Side-chain changes in a nanobody designed against a peptidase A2 domain-containing protein

The surface covered by the nanobody was a stretch of short helices and surrounding loops, partly hydrophobic and partly charged, on a peptidase A2 domain-containing protein from the Microgenomates group. All structures and binding effects described here were computed, and none was measured in a laboratory.

Target sequence: MKPIQLASPIKVWYKPLPRFPRISWPIIDIRLSHGNRSLPQPVLALVDSGASFSILHVEVAKFLGFDLKKLGKPQPIGISVSGSYRTWILPEPITVNIYGFSFEFNFSVIDNPGLIWPCILGEDSIFQAAKLDFQRFKGYFEIRFRQDRN

Starting nanobody: QVQLQESGGGLVQAGGSLRLSCAASERTSGLSSVGWFRQAPGREREFLAQILLKFGLTYYAESVKDRTTISRDNAKNTVYLEMNNLNADDTGIYFCAAQSKNSDSSADEYDYWGQGTQVTVSS

Predicted complex (target, then binder):
């Protein structure tokens, strides 16, 4: 059986929350593109092992060229303190560049006004593409991307 | 219904700068994006810049990205366009446009348009 090859570890410090600096989360910079459209600047993504599906905010998906009217009927997720929100499943993957590594990830789109970061990378994306080592008590985590998928 | 009003146009010398304002009649929290466009006489309307209001993400047309900045002031419900190193080809009517938060259209479709402000670049 061929062993899984992992890239060198990338150390990432937990990022303090803007209003609650004693709380920090595992946040990374990513670059997004789809077709001939690219975000010209990195966006922040939460790395979330509690998320079964990776999420983009509707504003970002619309910029990347997705027309929500053509995605079919949205699915309700529920009601938050800021009101109800909707979810769409994107029919095509998004190209995601993370620390120079490029991936095609599938996303759901959400219009929740309470979303803090433009993107959540969950178990269906970054956790399939990398070994993640969360060292919460040291204030950082490490990412080792798989090289056997490309 | 959102009304957009551009200001800050006028006569500018070549090599100079412009700073245009786009004021919204209602809080920008009801908008998802604001874009700036221009139209020279006899030419089609040209995209210049866009800001996505939730996260402050900005985009620029390749032809102007090195000398153009789009920004916002949420307290004033105003979006700005700054452009440096102007030349005669920058003469035209400058428009701001906005997309509603409730729009399910792509980011290229705008629901509201301002009346435009004239910018004239002299040598």
């Amino acid at each position: 059986m061929k062993p899984i090859q992992l890239a060198s570890p990338i150390k990432v410090w937990y990022k303090p929350l803007p209003r609650f600096p004693r709380i920090s989360w595992p946040i990374i910079d990513i670059r997004l593109s789809h077709g001939n459209r690219s975000l010209p600047q990195p966006v922040l993504a939460l790395v979330d092992s509690g998320a079964s599906f990776s999420i983009l905010h509707v504003e970002v998906a619309k910029f990347l060229g997705f027309d929500l009217k053509k995605l079919g009927k949205p699915q309700p997720i529920g009601i938050s303190v800021s009101g109800s929100y909707r979810t769409w499943i994107l029919p095509e993957p998004i190209t995601v560049n993370i620390y120079g590594f490029s991936f095609e990830f599938n996303f759901s789109v959400i219009d929740n006004p309470g979303l803090i970061w433009p993107c959540i990378l969950g178990e269906d994306s970054i956790f399939q593409a990398a070994k993640l080592d969360f060292q919460r008590f040291k204030g950082y985590f490490e990412i080792r991307f798989r090289q056997d998928r490309n | 219904q959102v009304q957009l009003q551009e200001s800050g146009g006028g006569l500018v010398q070549a090599g100079g700068s412009l700073r245009l304002s786009c004021a919204a009649s209602e809080r920008t929290s009801g908008l998802s994006s604001v874009g700036w466009f221009r139209q020279a006489p006899g030419r089609e309307r040209e995209f210049l810049a866009q800001i996505l209001l939730k996260f402050g993400l900005t985009y620029y047309a390749e032809s102007v990205k090195d000398r153009t900045t789009i920004s916002r002031d949420n307290a004033k419900n105003t979006v700005y366009l700054e452009m440096n190193n102007l030349n005669a080809d920058d003469t035209g009517i400058y428009f701001c446009a906005a997309q509603s938060k409730n729009s399910d259209s792509s980011a290229d479709e705008y629901d509201y348009w301002g009346q435009g402000t004239q910018v004239t670049v002299s040598s």

Residues are numbered sequentially along each chain, not by an antibody scheme. The nanobody's CDR2 loop initially lay across target Leu39 to Val43, His57 to Phe63 and Pro113 to Pro118, while CDR3 ran along target Lys62 to Lys69. Each round modified the baseline, meaning the best design so far.

Round 1. L57S+Y59D was predicted to weaken binding and was dropped. In CDR2, Leu57 had rested against target Gln41 and Val43, whereas serine only grazed them. Aspartate at 59 kept the tyrosine's contact with target Phe63 but lost Leu39 and Pro40. Small polar side chains probably covered this largely nonpolar patch poorly, though the effects of the changes could not be separated.

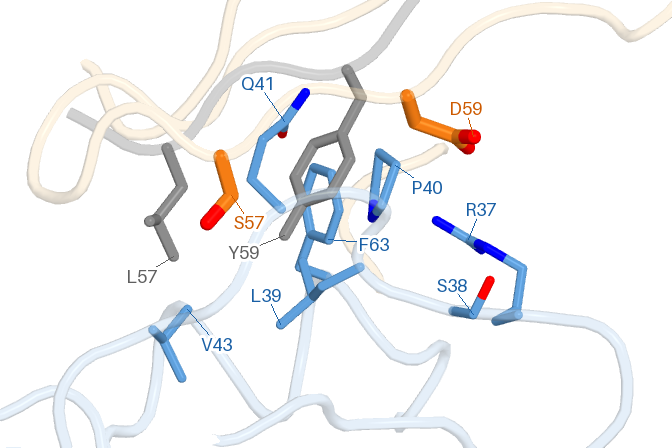
L57S+Y59D near target Leu39, Pro40, Gln41, Val43 and Phe63, with old side chains in gray, new ones in orange and target residues in blue. Here and below, any dashes link polar atoms that lie close in one sampled model; a bond that most other predictions lack is treated as absent in the text.

Round 2. With L57F+S105G, predicted affinity rose, and the pair entered the baseline. Phe57 kept the contact with target Val43 and extended to Leu39, Val60 and Pro118, a hydrophobic group well suited to an aromatic ring. In CDR3, glycine gave up the hydrogen bond from Ser105 to target Lys69. Broader packing and a freer backbone were both plausible sources of the gain.

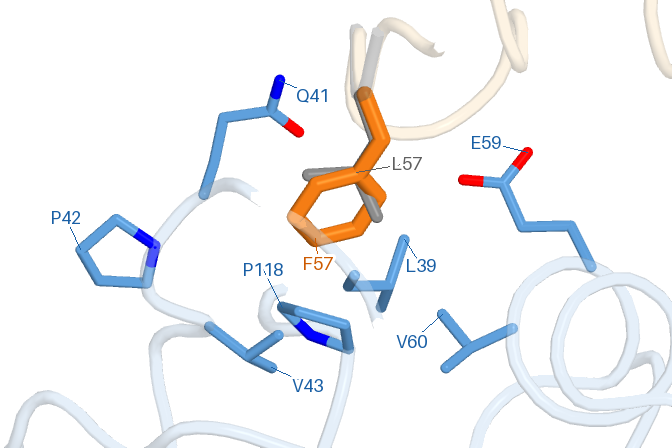
L57F among target Leu39, Gln41, Val43, Val60 and Pro118.

Round 3. G105K+A107D ranked far lower and was discarded. Asp107 formed a salt bridge with target Lys62, which alanine had only brushed, but Lys105 found no stable partner. Backbone hydrogen bonds were lost from binder Thr58 to target Gln41, Ser103 to Lys62, and Asp104 to Leu68. The new charge pair apparently could not make up for the poorer seating of the loops.

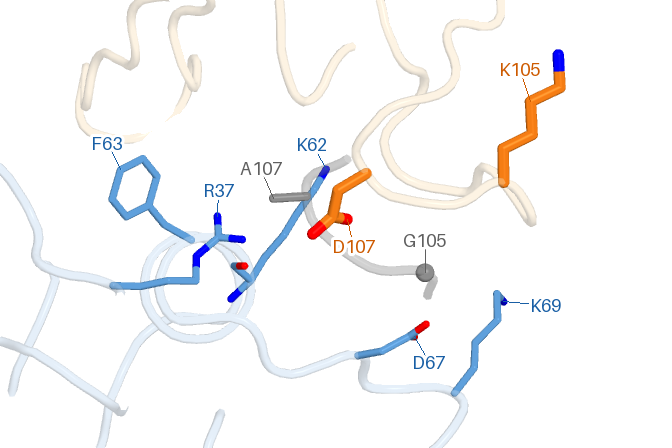
G105K+A107D beside target Arg37, Lys62, Phe63, Asp67 and Lys69.

Round 4. Computed binding went up with G30S+K101R, and both changes were carried forward. Position 30 in CDR1 made no lasting target contact as either residue. Arg101 in CDR3 just reached target Pro113, where lysine had held no contact, and binder Ala107 regained its packing against target Phe63. These small differences did not clearly explain the gain.

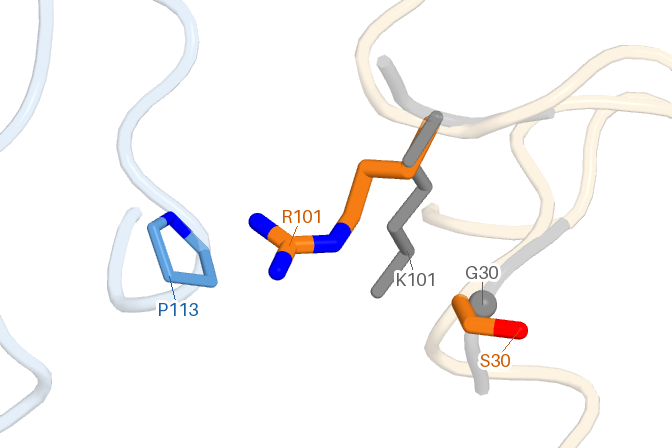
G30S+K101R, with target Pro113.

Round 5. L52H+F57L was predicted to weaken binding greatly and was not kept. Leu52 had lain against target Glu59 and Phe63, and Phe57 against the patch around Val43. The variant could not be placed reliably on the target, so its contacts were unknown. Leucine at 57 had been compatible with the starting pose, which cast suspicion on the more polar histidine without isolating it.

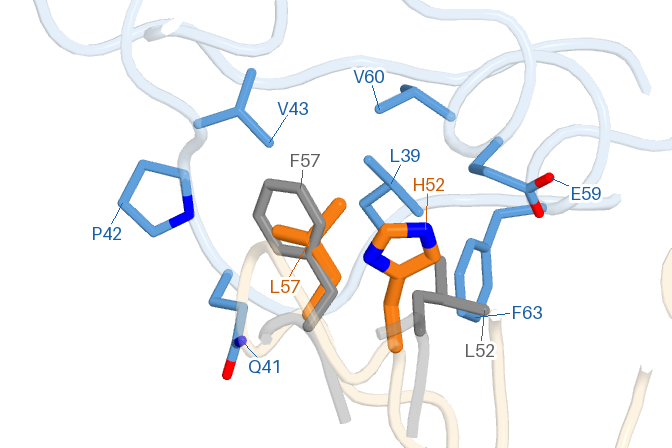
L52H+F57L near target Leu39, Val43, Glu59, Val60 and Phe63.

Round 6. Q50M+A107K ranked lower, leaving the baseline in place. Met50 in CDR2 packed against target Phe63, which glutamine had scarcely reached. Lys107 also touched Phe63, but it lost alanine's packing and backbone hydrogen bond with target Lys62 and brought a positive charge close to target Arg37. Repulsion and the lost bond may have outweighed the added packing.

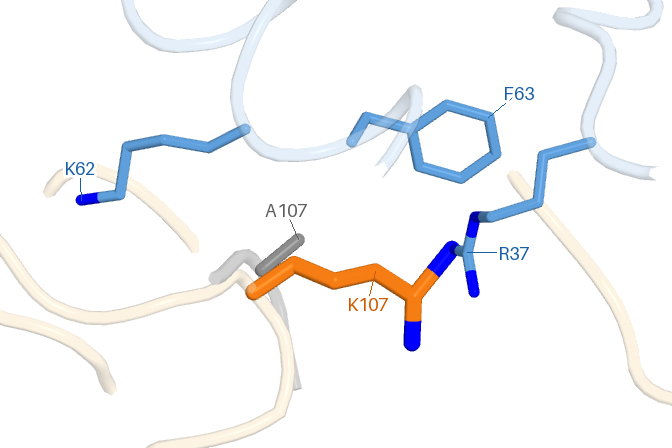
A107K beside target Arg37, Lys62 and Phe63.

Round 7. Predicted affinity fell sharply with G105T alone, and glycine was retained. Gly105 had sat lightly against target Lys62, Asp67 and Lys69, whereas threonine held no contact and the nanobody shifted. Binder Leu52 left target Phe63, Phe57 left Pro118, and Arg101 approached the like-charged target Arg86. The CDR3 turn probably needed a backbone shape or close fit that a branched side chain disfavored.

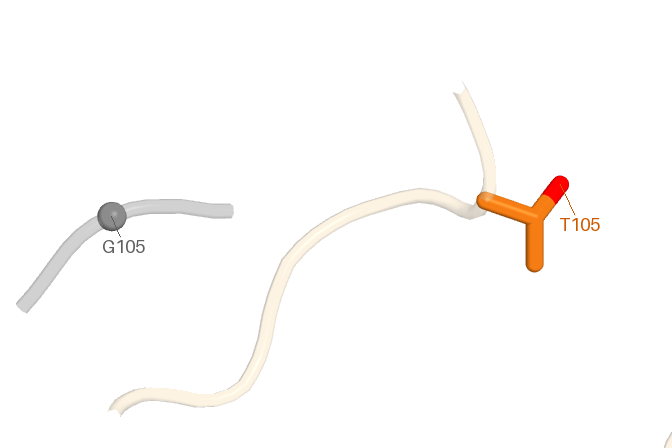
G105T, with the old binder laid onto the new pose and no target residue close enough to be drawn.

Round 8. F57L+G105T ranked far lower and was set aside. Leu57 kept target Gln41 and Val43 but lost the ring's reach to Leu39, Val60 and Pro118. Thr105 this time packed against target Lys69, while binder Gln99 lost its hydrogen bond to target Lys62. Because threonine alone had caused a large drop, leucine's share was uncertain.

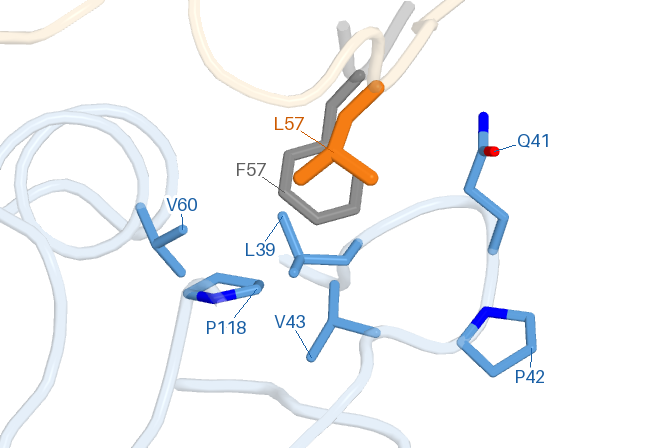
F57L among target Leu39, Gln41, Val43, Val60 and Pro118.

Round 9. Computed binding went down with K54I, which was dropped. Lys54 in CDR2 had packed against target His57 and Glu59, bonded to Glu59 through its own backbone, and donated hydrogen bonds to the backbone of target Pro113 and Leu115. Isoleucine lost these bonds and made only faint contact with His57 and Glu59. A branched hydrocarbon seemed a poor match for this polar site.

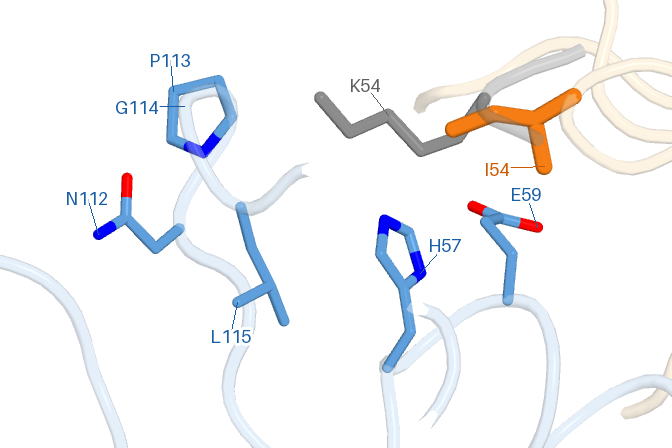
K54I near target His57, Glu59, Pro113 and Leu115.

Round 10. K54N left predicted affinity about level, and lysine stayed in the baseline. Asparagine also lacked the bonds to target Pro113 and Leu115, but it preserved the packing and the backbone bond to Glu59 and added a hydrogen bond to His57. Together with round 9, this suggested that hydrogen bonding mattered more here than positive charge.

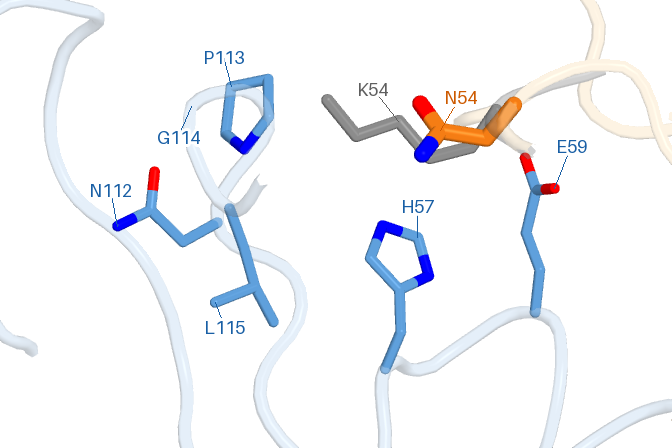
K54N near target His57, Glu59, Pro113 and Leu115.

Round 11. S106P was predicted to strengthen binding and joined the baseline. Serine had only skimmed target Lys62, Phe66 and Asp67, whereas the proline ring settled against Asp67. Proline restricts the backbone and may have held CDR3 in its bound shape. The gain came despite the loss of binder Asp108's salt bridge with target Arg37 and of Phe57's contact with target Val60.

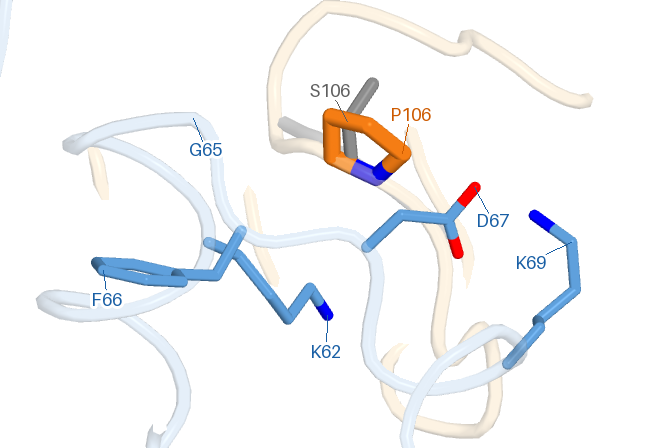
S106P beside target Lys62, Phe66, Asp67 and Lys69.

Round 12. For F55V+G105V, predicted affinity fell steeply, and neither change was kept. Phe55 in CDR2 had spread across target His57, Glu59, Ile116, Trp117 and Pro118. No dependable model of the new complex emerged. Valine was probably too small to replace that ring, and at 105 it was branched like threonine, so either change could have been responsible.

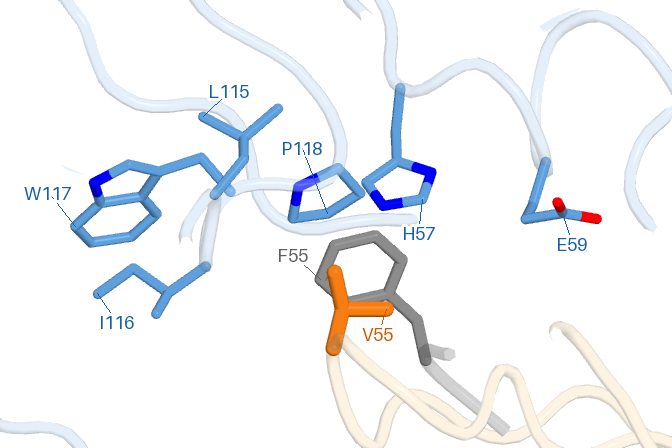
F55V near target His57, Glu59, Ile116, Trp117 and Pro118.

Round 13. D104E ranked about the same, so aspartate was retained. Glutamate preserved this CDR3 residue's backbone hydrogen bonds with target Leu68 and Lys69 and its salt bridge with Arg86. Its longer side chain added packing against target Lys69 and Trp88 without evident benefit. The site appeared to accept either acid.

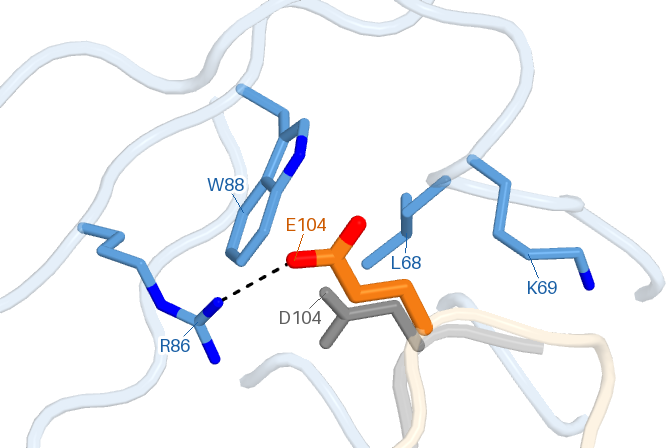
D104E beside target Leu68, Lys69, Arg86 and Trp88.

Round 14. Y59W+D104N was predicted to weaken binding and was not adopted. Trp59 kept target Phe63 but exchanged Pro40 for Arg37, and binder Lys54 lost its bond to target Pro113. Asn104 maintained the backbone pairing, while the salt bridge with target Arg86 became an ordinary hydrogen bond. The lost charge, the larger ring or both may have been at fault.

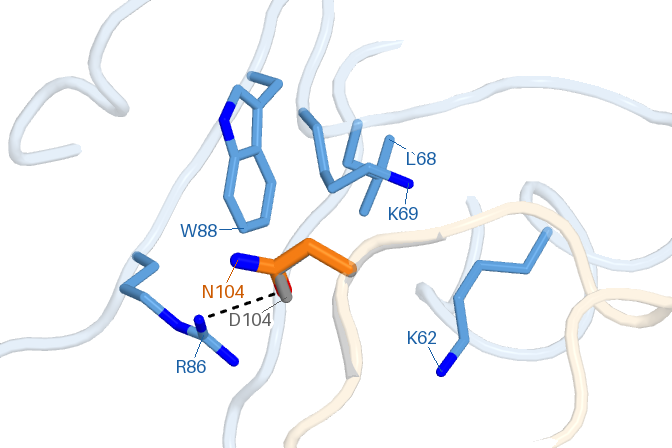
D104N beside target Leu68, Lys69, Arg86 and Trp88.

Round 15. Computed binding went down markedly with S103T+G105F, and the pair was discarded. Thr103 kept serine's backbone hydrogen bond to target Lys62. Phe105 made only glancing contact with Lys62, and binder Glu109 lost its salt bridge with target Lys69, although it also moved away from the like-charged Asp67. Given round 7, replacing the glycine was the likelier cause.

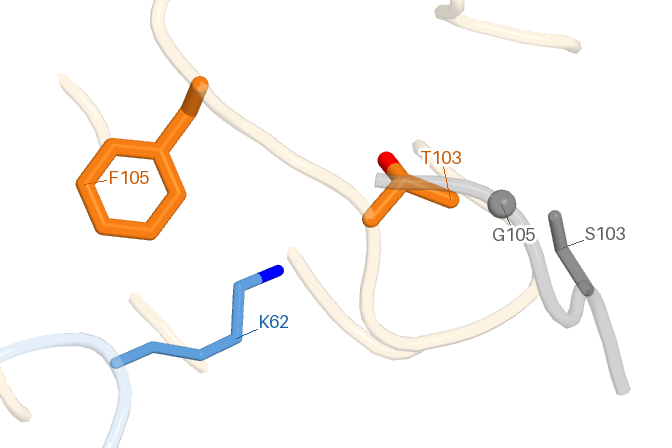
S103T+G105F near target Lys62, with the old binder laid onto the new pose.

Round 16. F57M+D104S ranked far lower and was dropped. Methionine held target Leu39 but lost phenylalanine's contacts with Val43 and Pro118. Ser104 retained the backbone bonds to target Leu68 and Lys69 but no longer engaged Arg86. Hydrophobic coverage and a charge pair were removed together, so neither loss alone could be blamed.

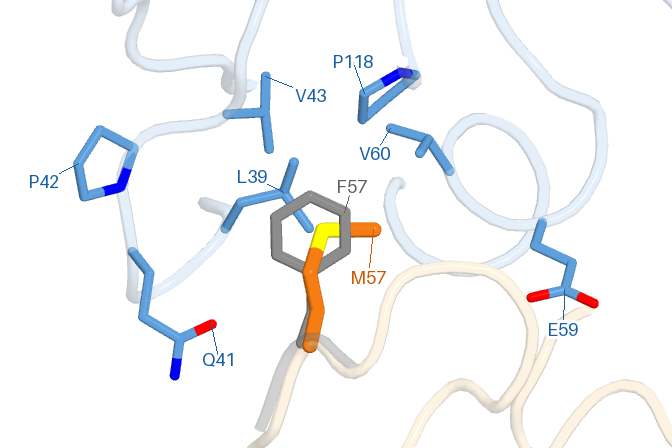
F57M among target Leu39, Val43 and Pro118.

The best design overall was the baseline from round 11, carrying G30S+L57F+K101R+S105G+S106P. It ranked far higher than the starting nanobody, and its interface was modelled with confidence.

Final nanobody: QVQLQESGGGLVQAGGSLRLSCAASERTSSLSSVGWFRQAPGREREFLAQILLKFGFTYYAESVKDRTTISRDNAKNTVYLEMNNLNADDTGIYFCAAQSRNSDGPADEYDYWGQGTQVTVSS

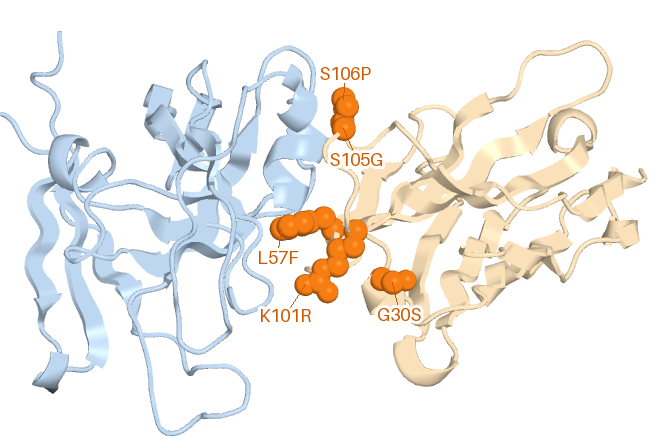
The whole final complex, with the target in pale blue, the binder in pale orange and side chains that differ from the start as orange spheres.

Against this target, the predictions favored a CDR2 that covered the hydrophobic surface with large nonpolar side chains: binder Phe55 at target Trp117 and Pro118, Phe57 at Leu39 and Val43, and Leu52 and Tyr59 at Phe63. Substitutions at these positions were always tested in pairs, leaving their individual contributions uncertain. Binder position 54 favored a hydrogen-bonding side chain, lysine or asparagine, over isoleucine.

In CDR3, the predictions favored backbone pairing with target Lys62, Leu68 and Lys69, supported by an acid at binder position 104 facing target Arg86, glycine at 105, proline at 106 and a small alanine at 107. Ser30 and Arg101 helped as a pair for no clear reason. The features to avoid were a branched or bulky residue at 105 and, less certainly, a charge at 107, a neutral residue at 104 and smaller or more polar residues over the hydrophobic patch.